Side-chain chemistry of a minibinder against an HTH domain protein

The site on this HTH domain protein posed a mixed chemical problem. Its helices presented a tyrosine and aliphatic side chains next to charges of both signs, while the neighbouring strands offered polar side chains and backbone groups. A binder had to cover the nonpolar surface without leaving those polar groups short of partners.

Target sequence: MDPVDVLRVLGNKYNAEILEATHAPKSAQELSDELDIPIATSYRRIEELSEHDLLKLEGKELSDEGRRTKVYRRQVDEISVQFGVNETTVETKERTEAKNALVDVWSDLGADSSE

Starting minibinder, 94 residues: PTFMELVVKVADAFLNKDYKKAAKLTEKAEKKVGDSDDYYKLVQVLRELVKLAIEYDDMDNPEIKELYKDFKEMFKVVFGGEDLDEALAALRAQ

Predicted structure:
């Protein structure tokens, strides 16, 4: 993981707020509503965070309108950045609840995780 | 044709400036959204894209270019990592 790319991604508007909100699974529409951002922006941020392994597809849920939608959950609880003399390092701490939640989610999503 | 195949055909028609065809294909895609909210949202973005293209008739318009960029990223999310440019190349190779 390139430390500069992670720092750049975290610096993009709304990405920190999305990571905070996705302590529970959220859809693009829910993020759009909660953060008051355009729906297309919500999808773009999800892709960006997913590309860097900070966010991941959790499964599908029903929207308030009864349609199925993908929901995403953050994959890290902590990101640490250190500035050395000639080196910058980034360390991540995986979500402890993610390990426990994956056991439960795999029980529920085992038949429908491929979408 | 699948929903994804129709969406790729909309993009192809749009890039070739065949906006009437793009609009027709967008209508066909809407009939295949089923109960997917993500598919429904993608169709809404495609409608806006085609509407702007008809209104301005200028592919270099910044609003159109930004919305097309957003559409490409939505495509990737909605279809689980599929790359629109690769899908277009596959369509055109047929």
């Amino acid at each position: 993981m390139d430390p500069v790319d992670v720092l750049r991604v975290l610096g993009n508007k709304y990405n920190a707020e999305i990571l905070e909100a996705t302590h529970a699974p959220k859809s693009a529409q829910e993020l759009s509503d909660e953060l008051d951002i355009p729906i297309a922006t919500s999808y773009r941020r999800i892709e960006e965070l997913s590309e860097h392994d900070l966010l991941k597809l959790e499964g599908k849920e029903l929207s308030d309108e009864g349609r199925r939608t993908k929901v995403y959950r953050r994959q890290v609880d902590e990101i640490s950045v250190q500035f050395g003399v000639n080196e910058t390092t980034v360390e991540t701490k995986e979500r402890t609840e993610a390990k426990n939640a994956l056991v439960d989610v795999w029980s529920d999503l085992g038949a429908d995780s491929s979408e | 044709p699948t929903f994804m195949e129709l969406v790729v055909k909309v993009a192809d028609a749009f890039l070739n400036k065949d906006y009437k065809k793009a609009a027709k294909l967008t209508e066909k895609a809407e009939k295949k959204v089923g109960d997917s909210d993500d598919y429904y949202k993608l169709v809404q973005v495609l409608r806006e894209l085609v509407k702007l293209a008809i209104e301005y008739d200028d592919m270099d318009n910044p609003e159109i270019k930004e919305l097309y960029k957003d559409f490409k990223e939505m495509f990737k999310v909605v279809f689980g990592g599929e790359d629109l440019d690769e899908a277009l190349a596959a369509l055109r190779a047929q």

Every structure here was a prediction, and every effect on binding was judged by scoring the modelled interface, with nothing measured. Each candidate made one change to the parent, meaning the best binder design up to that point.

Candidate 1. K41N replaced a lysine in binder helix 3 that hydrogen-bonded to target Q29 and lay against I39. Predicted affinity increased, and this became the parent. The asparagine still touched target I39 and now met Y43, hydrogen-bonding to it. That bond probably outweighed the loss of the Q29 contact and of the salt bridges from binder D35 to target R68 and binder K76 to target E47.

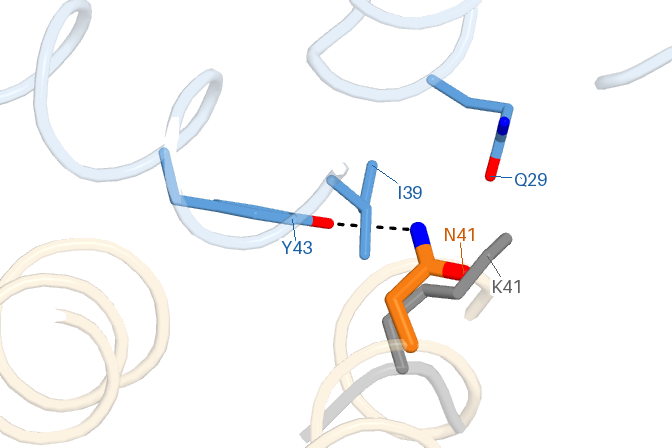
K41N, with the old side chain in gray, the new one in orange, and target Q29, I39 and Y43 in blue. Each close-up shows one of several predicted models, with close polar atoms joined by dashes; the text follows the consensus of the predictions, so the two can differ.

Candidate 2. D70Q altered an aspartate in binder helix 4 that touched target A40 and formed a salt bridge with R44. It scored below the parent and was dropped. Glutamine kept only the A40 contact, suggesting that the charge pair mattered, even though binder K76 regained its bridge to target E47.

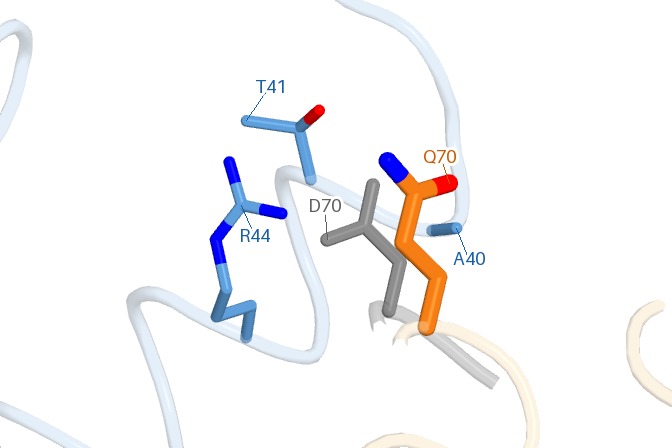
D70Q beside target A40, T41 and R44.

Candidate 3. E73L removed a helix 4 glutamate that rested against target R44, near the like charge of E47. Predicted affinity was essentially unchanged, so the parent stayed. Leucine kept the R44 contact, and binder K76 paired with target E47. Relieving the apparent repulsion brought no evident net benefit.

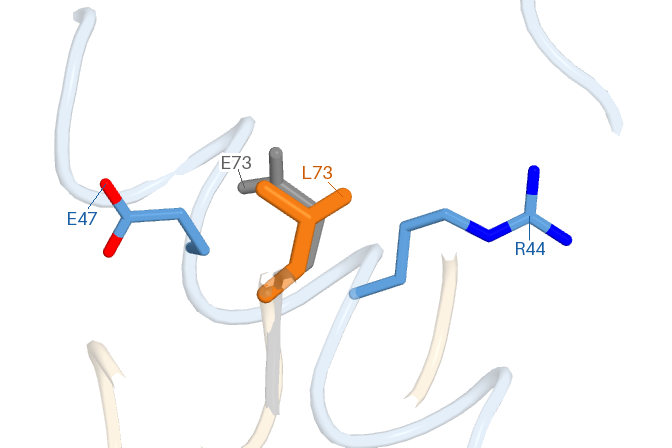
E73L beside target R44 and E47.

Candidate 4. E66Y exchanged another helix 4 glutamate, this one salt-bridged to target R44. The candidate scored about level with the parent and was not kept. Tyrosine only grazed R44, while binder K76 again bridged to target E47. Either the original pair contributed little or the new one compensated.

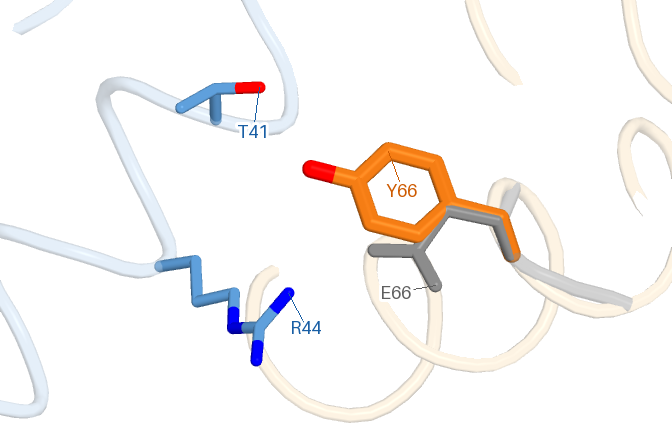
E66Y with target T41 and R44.

Candidate 5. M74Y replaced a helix 4 methionine that lay against target Y43. It was predicted to bind far more weakly, and methionine stayed. The binder could not be placed reliably, leaving no contacts to interpret. A rigid ring may not have fitted where the flexible chain did.

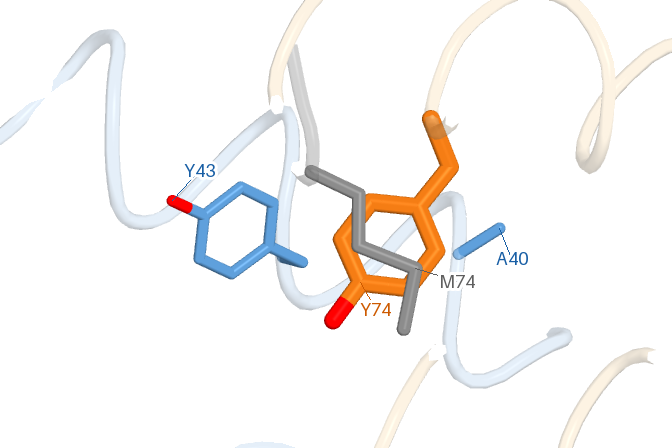
M74Y near target A40 and Y43.

Candidate 6. E73Q put an amide in place of the acid beside target R44 and E47. The score hardly moved, and the parent remained. Like leucine, glutamine touched R44, and the bridge from binder K76 to target E47 returned. Charge at position 73 seemed to matter little.

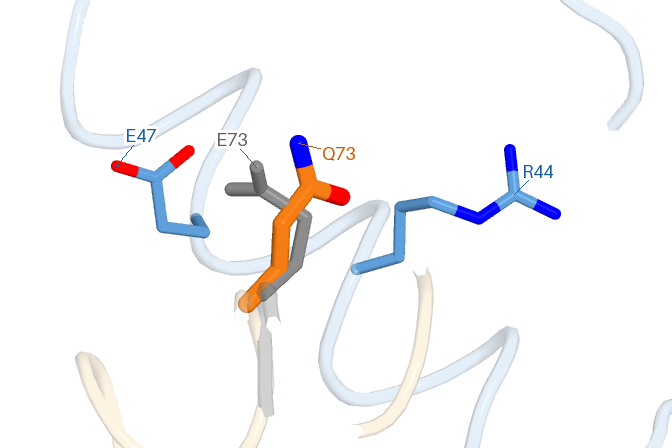
E73Q with target R44 and E47.

Candidate 7. D37Q changed a helix 3 aspartate that touched target R67 and T69, bonded backbone to backbone with R68, and sat near the negative E65. The candidate was predicted to bind more tightly and became the parent, carrying K41N+D37Q. Glutamine preserved the contacts, removed the like-charge pairing and hydrogen-bonded to target S63, which together plausibly explained the gain. Elsewhere, binder D38 settled against target T69, binder N41 bonded to target Q29, and binder K76 bridged to target E47.

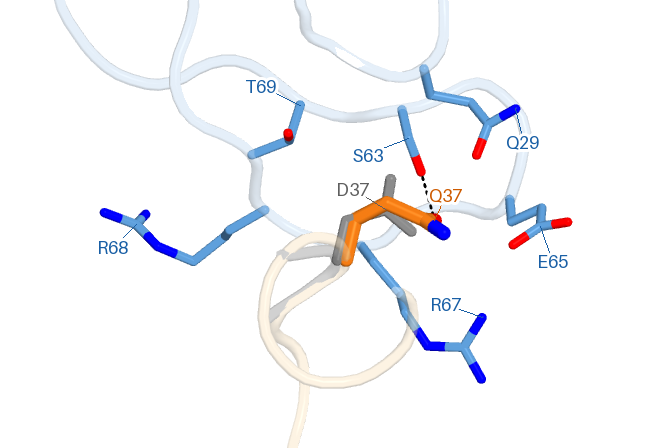
D37Q among target Q29, S63, E65, R67, R68 and T69.

Candidate 8. V77F replaced a helix 4 valine that touched target Y43 and E47 and hydrogen-bonded through its backbone to target K70. Predicted affinity decreased sharply, and the change was discarded. Phenylalanine still touched Y43 and E47, but the backbone bond vanished, and binder D38 lost its hold on target T69 and K70. The larger group probably shifted the binder away from that strand.

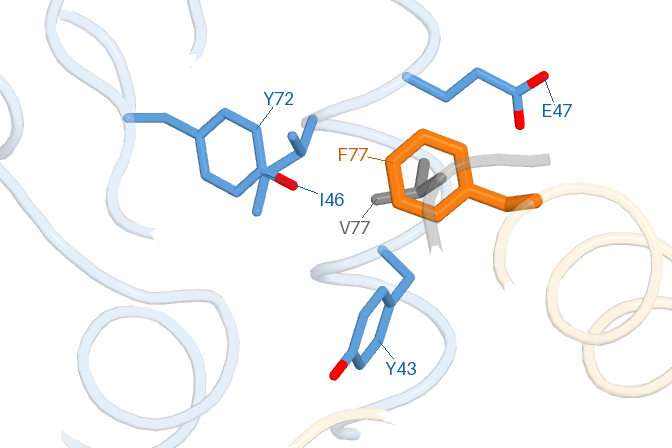
V77F among target Y43, I46, E47 and Y72.

Candidate 9. N41S shortened the asparagine that hydrogen-bonded to target Q29 and Y43 and touched I39. This candidate was inferior by the score, so asparagine remained. Serine touched only Y43, without a hydrogen bond, and was apparently too short to span these partners. Binder Q37 also lost target S63, binder V45 lost target A40, and binder D38 sat less closely against target T69.

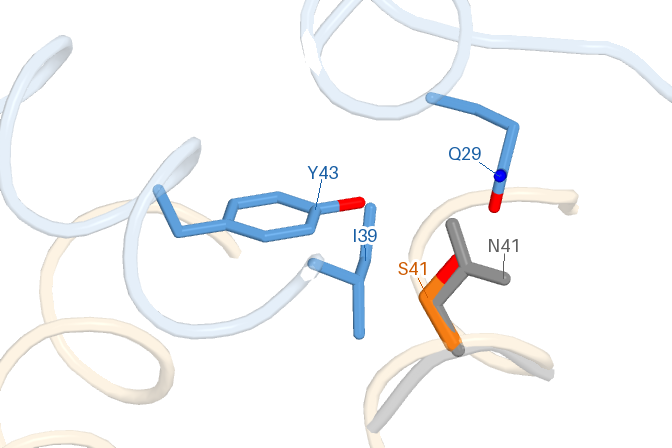
N41S with target Q29, I39 and Y43.

Candidate 10. D38S altered a helix 3 aspartate that touched and hydrogen-bonded to target Y43 and T69 and also bonded to the backbone of target K70. It scored far below the parent and was dropped. No dependable arrangement of the complex emerged. Presumably a short hydroxyl side chain could not reproduce the carboxylate's network.

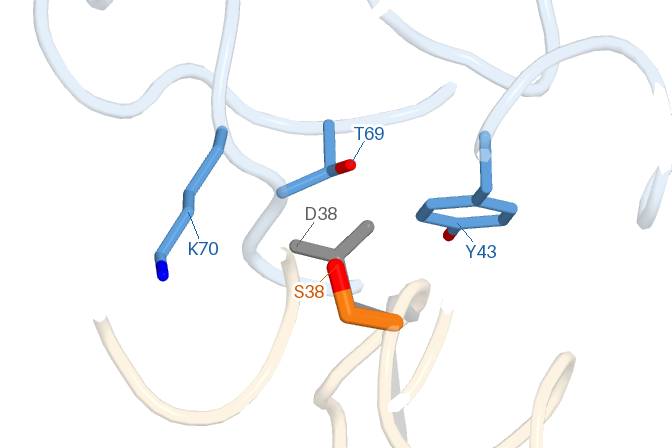
D38S laid onto the parent's pose, with target Y43, T69 and K70.

Candidate 11. D70V substituted valine for the aspartate that touched target A40 and paired with R44. The result was expected to be a much weaker binder and was set aside. Valine touched both residues, but the salt bridge to R44 passed to binder E73, and binder V45 lost target A40. As with glutamine, losing the carboxylate here was the likely cost, perhaps compounded by valine's poor fit to a helix.

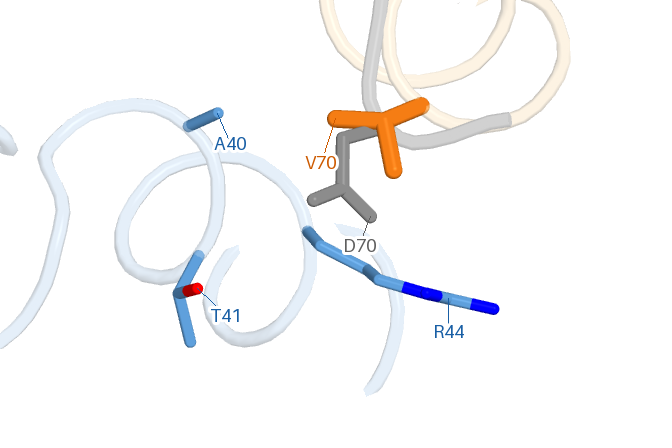
D70V beside target A40, T41 and R44.

Candidate 12. V77Q put a polar chain in place of the valine that contacted target Y43, E47 and K70. It was predicted to bind more weakly, and valine stayed. Glutamine additionally reached target I46 and hydrogen-bonded to Y72, but the backbone bond to K70 disappeared, and binder D70 left target A40. The added contacts apparently did not repay those losses.

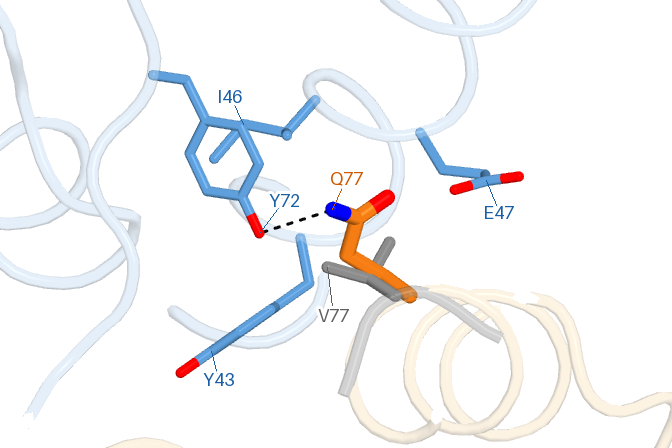
V77Q among target Y43, I46, E47 and Y72.

Candidate 13. N41Y placed a ring where asparagine linked target Q29, I39 and Y43. By the score it was far inferior, and the parent stood. Tyrosine retained Q29 and I39 but lost Y43, while binder D35, Q37 and D38 each gave up contact with the target strands to some degree. Of the residues tried here, only asparagine hydrogen-bonded to Y43, which may explain its advantage.

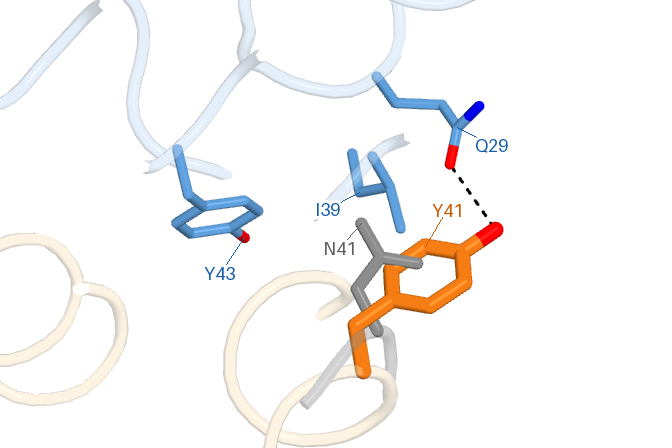
N41Y with target Q29, I39 and Y43.

Candidate 14. V77H exchanged the valine lying against target Y43 and E47, its backbone bonded to K70. A large decrease in predicted affinity ruled it out. Histidine hydrogen-bonded to target E47 and Y72 but lost the backbone bond, and binder D38 separated from target T69 and K70. Every replacement of V77 broke that backbone bond, and both rings also disturbed D38, probably accounting for their greater cost.

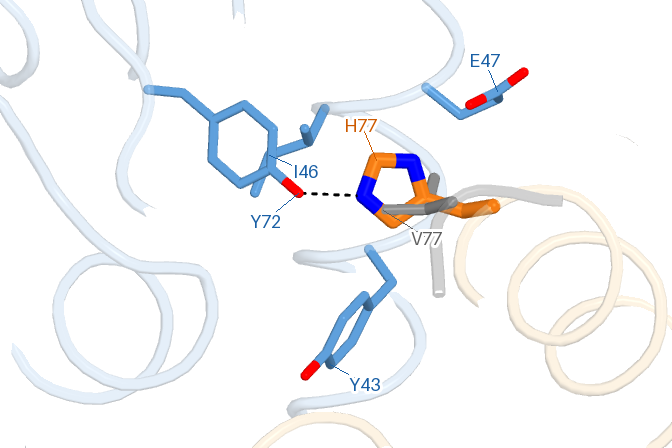
V77H among target Y43, I46, E47 and Y72.

Candidate 15. E73D shortened the glutamate that, in this parent, touched both target R44 and the like-charged E47. Predicted binding stayed about the same, and the change was not carried forward. Aspartate kept R44 and withdrew from E47. Any benefit may have been offset as binder N41 lost its bond to target Q29 and binder D38 eased away from target T69.

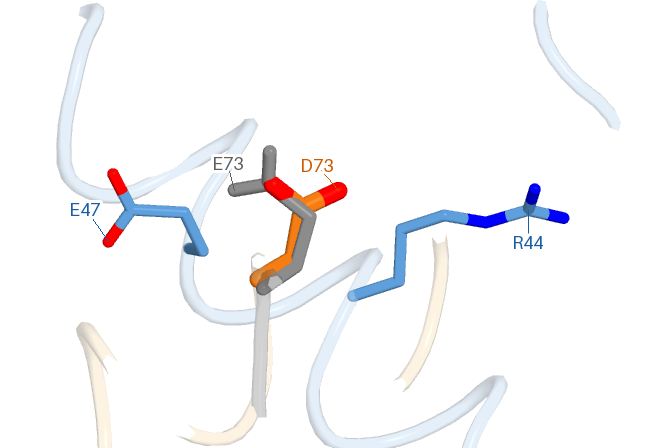
E73D beside target R44 and E47.

Candidate 16. D38I put a hydrocarbon side chain in place of the aspartate bonded to target Y43, T69 and K70. It was expected to be a far weaker binder, so aspartate remained. As with serine, the modelled placement was too uncertain to read. Isoleucine offers no side-chain hydrogen bonds, which supported the inference that this polar network anchored the binder.

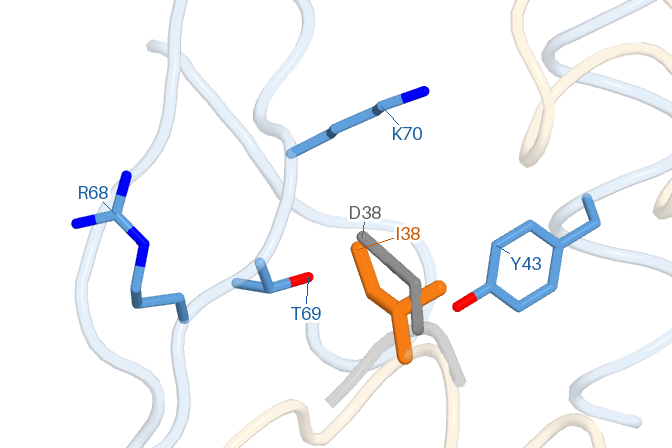
D38I laid onto the parent's pose, with target Y43, R68, T69 and K70.

Candidate 17. E73G removed the side chain lying against target R44 and E47. The candidate scored above the parent and replaced it. Glycine only brushed E47, and binder V77 gained contact with target I46. Since leucine, glutamine and aspartate had all relieved the like-charge contact without benefit, losing bulk was the likelier cause, perhaps letting helix 4 settle closer.

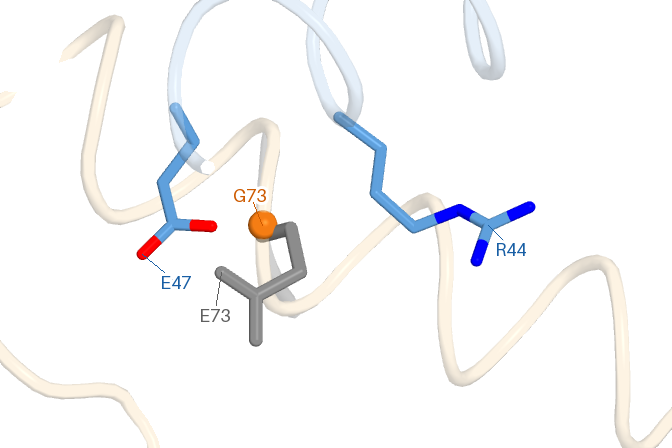
E73G beside target R44 and E47.

The best design overall carried D37Q+K41N+E73G. It scored far above the start, and its interface was predicted with confidence.

Final sequence: PTFMELVVKVADAFLNKDYKKAAKLTEKAEKKVGDSQDYYNLVQVLRELVKLAIEYDDMDNPEIKELYKDFKGMFKVVFGGEDLDEALAALRAQ

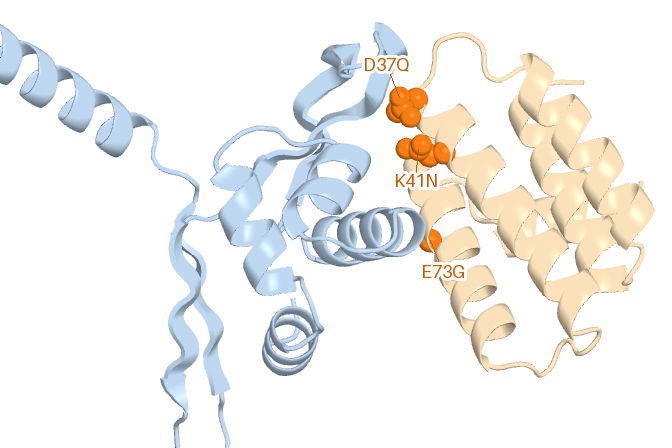
The final complex, with the target in pale blue, the binder in pale orange and the changed positions as orange spheres.

Taken together, the predictions favored a binder built around target Y43. From helix 3, binder D38 and N41 hydrogen-bonded to it, with D38 also holding the strand at target T69 and K70. From helix 4, binder M74, V77 and V78 supplied nonpolar contact, and the valine backbones bonded to target K70. Around that centre, the predictions favored aspartate at binder position 70 facing target R44, neutral glutamine at binder position 37 near target S63 and E65, and glycine at binder position 73. The acid at binder position 66 appeared replaceable.

The changes to avoid in the binder were rings at positions 41, 74 and 77, a shorter side chain at 41, a longer polar one at 77, and loss of the carboxylate at 38 or 70. New hydrogen bonds did not raise predicted affinity when they came at the expense of the bonds to target K70.